Client: The target is bacterial thiamine-phosphate synthase, and the site is a patch of helices and neighbouring loops.

Target sequence: MDPANSLIKGPYAIVDNTYCPQTDHVALAHLFLKGGARLLQLRMKGERDLKKITRTVSAIMEFKKAYDFTFIVNDHAAVAREIGADGEHGGADDLPIQEARVLLGKGFLIGYSAHSIEEALEAERRGADYVAFGAIFPTRTKPVGHPVQGLEKLRELVKKTAIPVVAIGGIHRKNLHQVLETGVASVAMIGALTQAQDVTEEVKWYCQAIKSFSLPRGT

Starting minibinder: MEENRFEKYKEEYIMFFKRFTLEELLELLEFMLKLNKKKPSKSKKKTIALILYFIKEKIKKEQ

Modelled complex:
Amino acid sequence: MDPANSLIKGPYAIVDNTYCPQTDHVALAHLFLKGGARLLQLRMKGERDLKKITRTVSAIMEFKKAYDFTFIVNDHAAVAREIGADGEHGGADDLPIQEARVLLGKGFLIGYSAHSIEEALEAERRGADYVAFGAIFPTRTKPVGHPVQGLEKLRELVKKTAIPVVAIGGIHRKNLHQVLETGVASVAMIGALTQAQDVTEEVKWYCQAIKSFSLPRGT
Amino acid sequence: MEENRFEKYKEEYIMFFKRFTLEELLELLEFMLKLNKKKPSKSKKKTIALILYFIKEKIKKEQ
């Protein structure tokens, strides 16, 4: 069994405080963990101070004493390896997948943000452990400049790839079931969690909803 | 973008290379030389130079 298949599943909570700046990243990660999230990505948007990023990653890693979770660091592969996080995540403007693999070795997950089926399949061929695919629906929390993919393309990608697919972009309570029905491994959320009135309770809701859906797909 | 990759990631490369064994540095060197031969760039040449610096340092320390 590929480690990504066992680790990249369920709600994928993005620790990005852009829309809740009064809550620091470490506190936000803790709120997510208390809600039941067990797959987290740290995304310190716009932060370039590598010492600050390293301290933040280290502080979040301390939660592994209390919680069993998978922790991915956006863009900063060297920090992920140095501290011992579970992997890194990047896109077209970041370290190429093949370079990141040589630098990280086999013991780390590499995820890739894809904005077309062709890009996702190429990432798989280059050795990504999972792909995030989006935006699935229109969203204000994702950068503009990439087309909305929609559920049909998401379903097509899930059928064509052997690695976990993470759906991202515009996913919230009302459309979650449509996304899960495509057979994705995981659902990533940023604004749907961070803009909630009670972040921990919103995470609980998604954890319970996804768990309840885990009956056989396509029967 | 590729031309600026060394400058964007220089500090992270240093973090990696400090921890690498000589064998890992030599493997990375071979990989980067192949990439630079296929599509040459100043950024790749700078990364290669940094790898060579760390190889030299590892050889000194084994003395």

How do they meet?

Consultant: The structures and binding effects here are computed, not measured, and may be mistaken. The binder's first helix supplies most contacts, reaching the target's loops around Asp75 and Asp94 and a nonpolar patch around Ala78 and Leu103. Its second helix meets target Arg81 and the stretch around Val102. Each mutant is made from and compared with the template, meaning the best design so far.

Client: What happens with tryptophan in place of the binder's Glu11 and leucine in place of Phe31?

Consultant: The modelled interaction gets much weaker, and no reliable bound arrangement emerges. In the template, Glu11 rests against target Leu50, while Phe31 covers target Gln98, Glu99 and Val102. Tryptophan may crowd its spot, or leucine may cover too little.

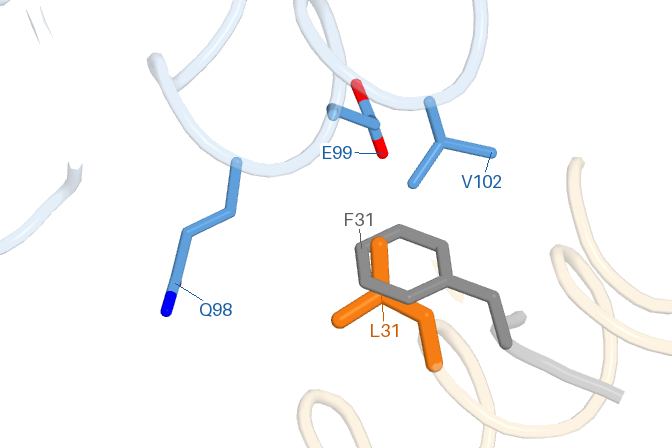
Leucine in place of Phe31 near target Gln98, Glu99 and Val102, with the old side chain gray, the new one orange and target residues blue. Here and below, any dashes link polar atoms that lie close in one sampled model; the text goes by what most predictions agree on, which may be fewer bonds.

Client: And aspartate in place of Glu12?

Consultant: That is predicted to destabilize the complex greatly. Glu12 hydrogen-bonds to target His76 and to the backbone of Ala77 and Ala78, where a helix begins. Aspartate keeps the charge but is a carbon shorter, so it probably cannot reach, and the binder's placement becomes uncertain.

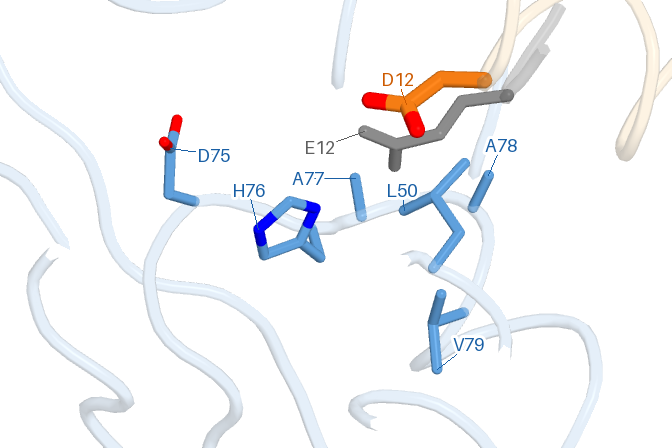
Aspartate in place of Glu12 near target His76, Ala77 and Ala78.

Client: What about aspartate in place of Glu11 with tyrosine in place of Phe17?

Consultant: The modelled interface deteriorates sharply, with no dependable docking. The template's Glu11 touches target Leu50, and Phe17 only grazes target Leu103. These modest contacts don't explain the loss.

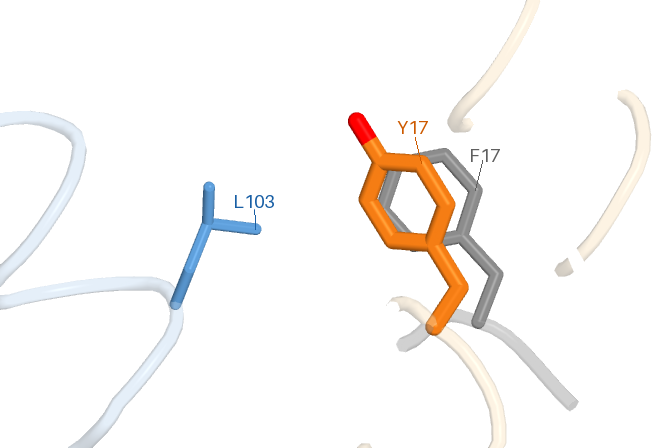
Tyrosine in place of Phe17 near target Leu103, with the mutant laid onto the template's pose.

Client: Serine in place of Met1 and phenylalanine in place of Asn36?

Consultant: The modelled interaction is about the same, so the template stays. Serine gives up Met1's faint touch on target Asp93, and position 36 has no lasting contact either way.

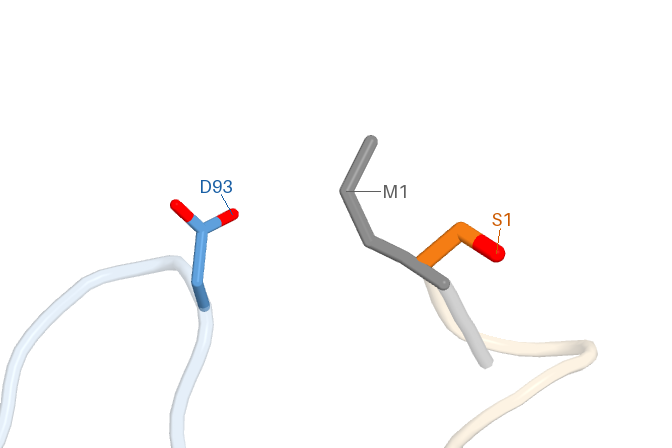
Serine in place of Met1 near target Asp93.

Client: How about aspartate in place of Glu11 with lysine in place of Arg19?

Consultant: This pair is predicted to stabilize the complex, and the mutant becomes the template. Lysine keeps the salt bridge to target Glu82, while aspartate only brushes target Leu50. The contacts don't explain the gain, and neither change can take sole credit. Since Asp11 is tolerated here, Tyr17 becomes the likelier cause of the earlier loss.

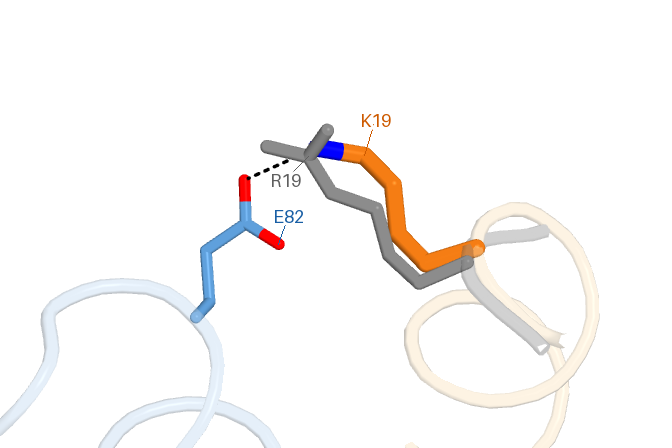
Lysine in place of Arg19 near target Glu82.

Client: What do glycine in place of Asn4 and leucine in place of Phe17 do?

Consultant: They make the modelled interaction far weaker. Position 4 has no steady contact before or after, leucine loses the light touch on target Leu103, and binder Glu12 loses its hydrogen bond to target Ala77's backbone. Glycine may loosen the helix, or Phe17 may support the binder's own fold.

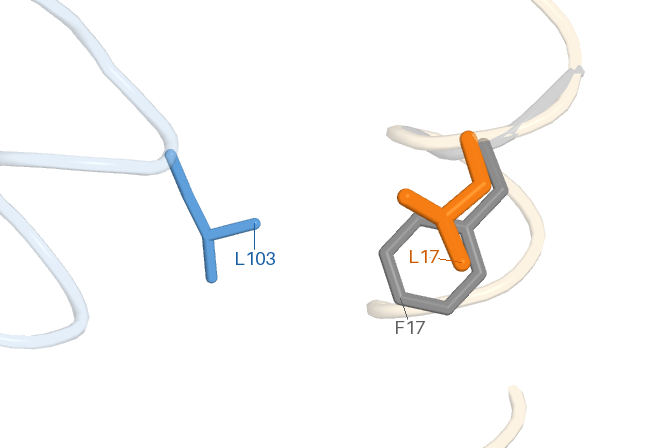
Leucine in place of Phe17 near target Leu103.

Client: And phenylalanine in place of Lys19?

Consultant: The modelled interface deteriorates badly. The salt bridge to target Glu82 gives way to a glancing contact, and binder Tyr13 stops resting against target Glu99. An acidic partner seems to suit lysine or arginine much better than an uncharged ring.

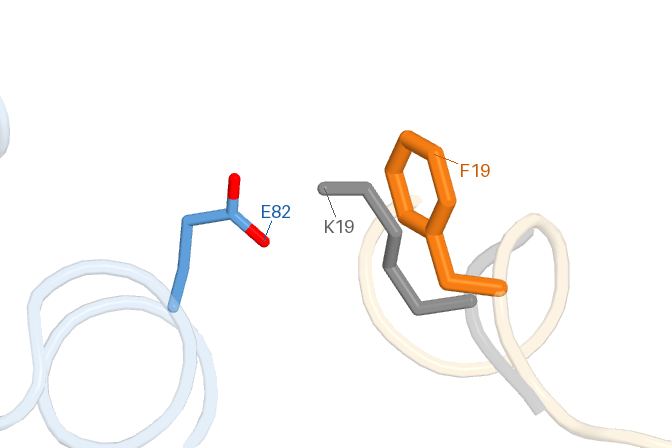
Phenylalanine in place of Lys19 near target Glu82.

Client: Isoleucine in place of Phe16?

Consultant: The change is predicted to destabilize the complex severely. Phe16 lies among target Ala77, Ala78, Arg81, Leu103 and Leu104, whereas isoleucine reaches only Ala78 and Leu103. Binder Glu12 also loses its backbone hydrogen bonds, and Tyr13 leaves target Leu95. New contacts from binder Met15, Phe17 and Leu35 don't compensate. The smaller, branched side chain probably underfills the patch and lets the binder shift.

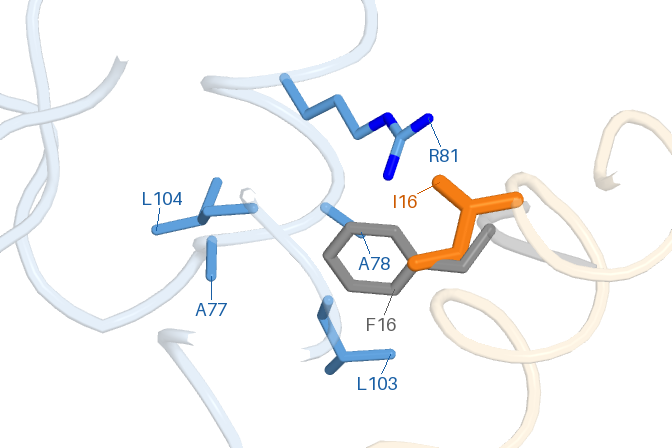
Isoleucine in place of Phe16 among target Ala77, Ala78, Arg81, Leu103 and Leu104.

Client: What of tyrosine in place of Glu12 with tryptophan in place of Phe16?

Consultant: The modelled interaction gets much weaker, leaving no trustworthy placement. Tyrosine lacks the carboxylate that engages the target backbone, and tryptophan may be too large for the space by target Ala78 and Leu103. Either could be responsible.

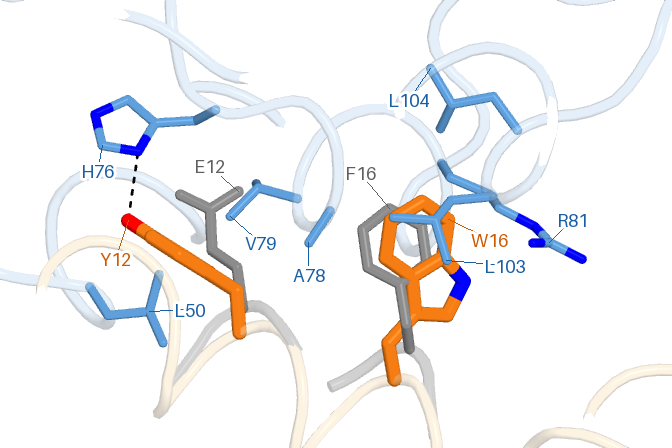
Tyrosine in place of Glu12 and tryptophan in place of Phe16 near target His76, Ala78, Arg81 and Leu103.

Client: And threonine in place of Glu12?

Consultant: The modelled interface deteriorates steeply, and the bound position is uncertain. Threonine can form hydrogen bonds, but it is short and uncharged. Together with the aspartate mutant, this suggests that reaching target His76, Ala77 and Ala78 takes glutamate's length.

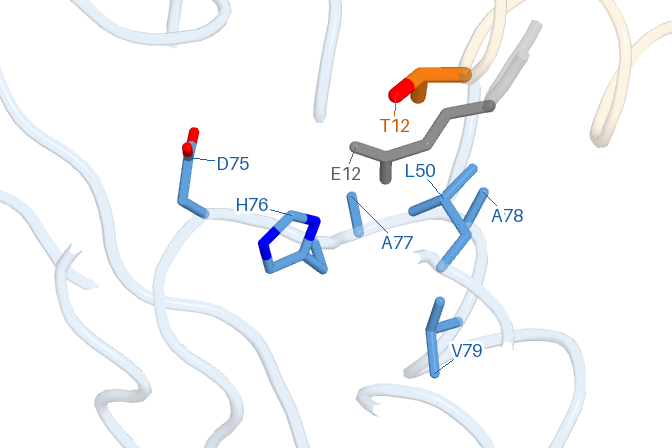
Threonine in place of Glu12 near target His76, Ala77 and Ala78.

Client: Phenylalanine in place of both Arg5 and Met15?

Consultant: Together they are predicted to destabilize the complex greatly. In the template, Arg5 lies against target Pro96, and Met15 fits against target Ala78, Val79 and Glu82. Rigid rings may fit poorly where flexible chains do well, but the mutant yields no credible arrangement to inspect.

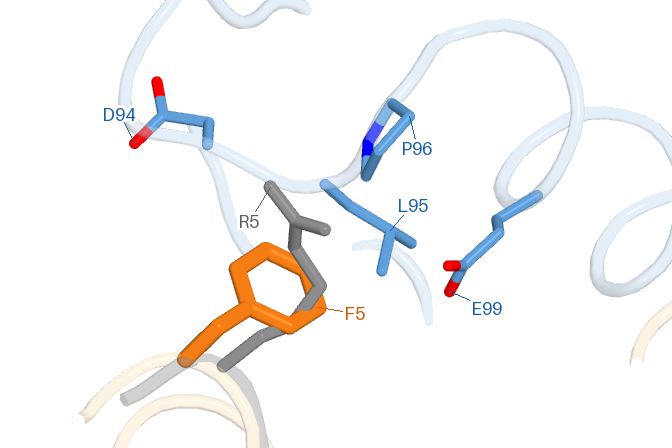
Phenylalanine in place of Arg5 near target Asp94, Leu95, Pro96 and Glu99.

Client: What about arginine in place of Tyr9 with isoleucine in place of Phe16?

Consultant: Here the modelled interaction gets far weaker, with no reliable docking. Tyr9 lies along the target's loops, hydrogen-bonding to Asp75 and the Leu95 backbone. Losing that may hurt, but Ile16 is already damaging alone, so arginine's share is unknown.

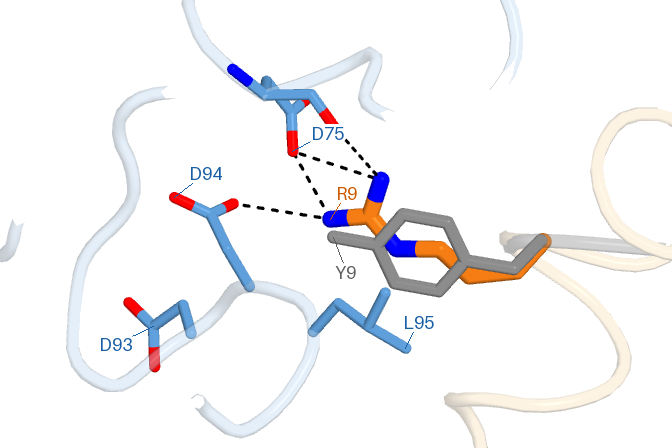
Arginine in place of Tyr9 near target Asp75, Asp93, Asp94 and Leu95.

Client: Lysine in place of Glu12 and leucine in place of Met15?

Consultant: The modelled interface deteriorates drastically, and the binder cannot be placed with confidence. The start of a helix, as at target Ala77, generally favors negative charge, so lysine is a plausible cause. Leucine's effect at Met15's spot beside target Val79 can't be separated out.

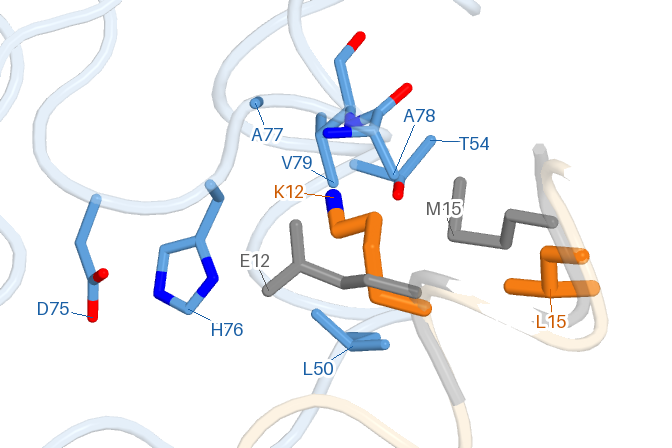
Lysine in place of Glu12 and leucine in place of Met15 near target His76, Ala77, Ala78 and Val79, laid onto the template's pose.

Client: And phenylalanine in place of Leu28?

Consultant: The modelled interaction gets much stronger, and this mutant becomes the template. The ring keeps leucine's contacts with target Val102 and Leu103 and extends to Glu99. That broader coverage probably outweighs binder Tyr13's lost contact with target Leu95.

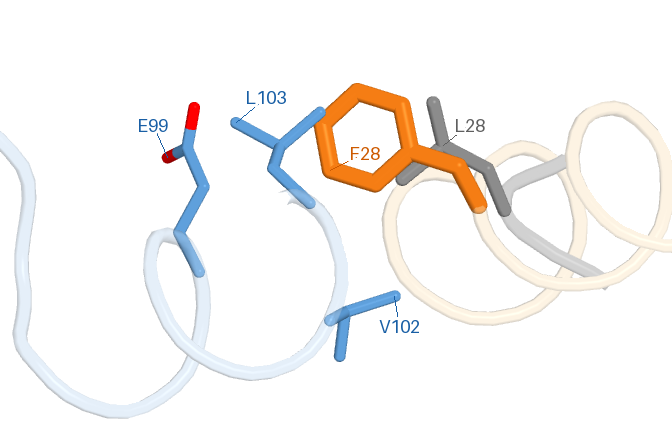
Phenylalanine in place of Leu28 near target Glu99, Val102 and Leu103.

Client: Lysine in place of Glu30 with isoleucine in place of Leu52?

Consultant: The modelled interface is essentially unchanged, so neither change is kept. Neither position steadily touches the target, before or after.

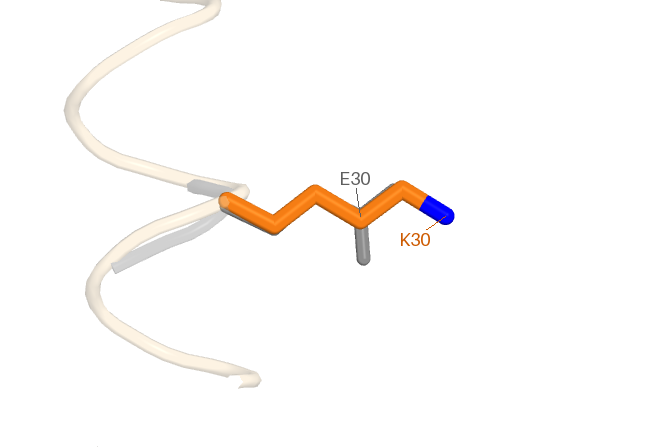
Lysine in place of Glu30, with no target residue close enough to draw.

Client: Which design comes out best?

Consultant: The one carrying Asp11, Lys19 and Phe28. Its interface is confidently predicted, and its modelled interaction is far stronger than the starting design's.

Final sequence: MEENRFEKYKDEYIMFFKKFTLEELLEFLEFMLKLNKKKPSKSKKKTIALILYFIKEKIKKEQ

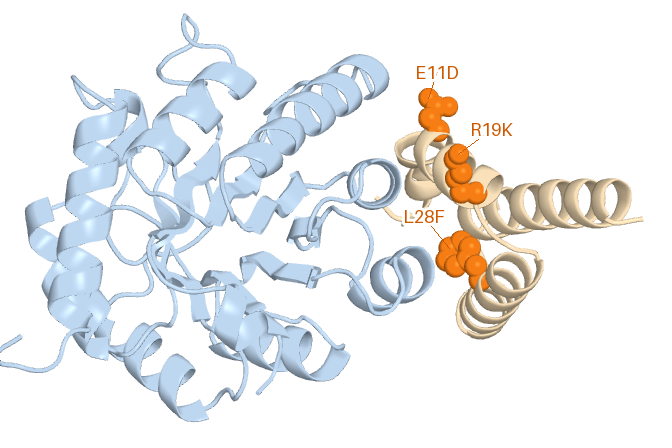
The whole final complex, with the target pale blue, the binder pale orange and the changed side chains as orange spheres.

Client: So what does this target want from a binder?

Consultant: The predictions favor glutamate at binder position 12, reaching the backbone of target Ala77 and Ala78, and phenylalanine at 16 and 28, covering the nonpolar surface around target Leu103. They also favor a positive side chain at 19 near target Glu82, although that salt bridge is not among the final model's contacts. Lysine there does best, in combination with Asp11.

On less direct evidence, keep the binder's Tyr9 and Tyr13 for hydrogen bonds to target Asp75 and Glu99, Met15 and Phe31 for packing, and Phe17 as possible support for the fold. Avoid shortening Glu12 or giving up its negative charge, shrinking Phe16 to a branched side chain, or putting a nonpolar ring at 19.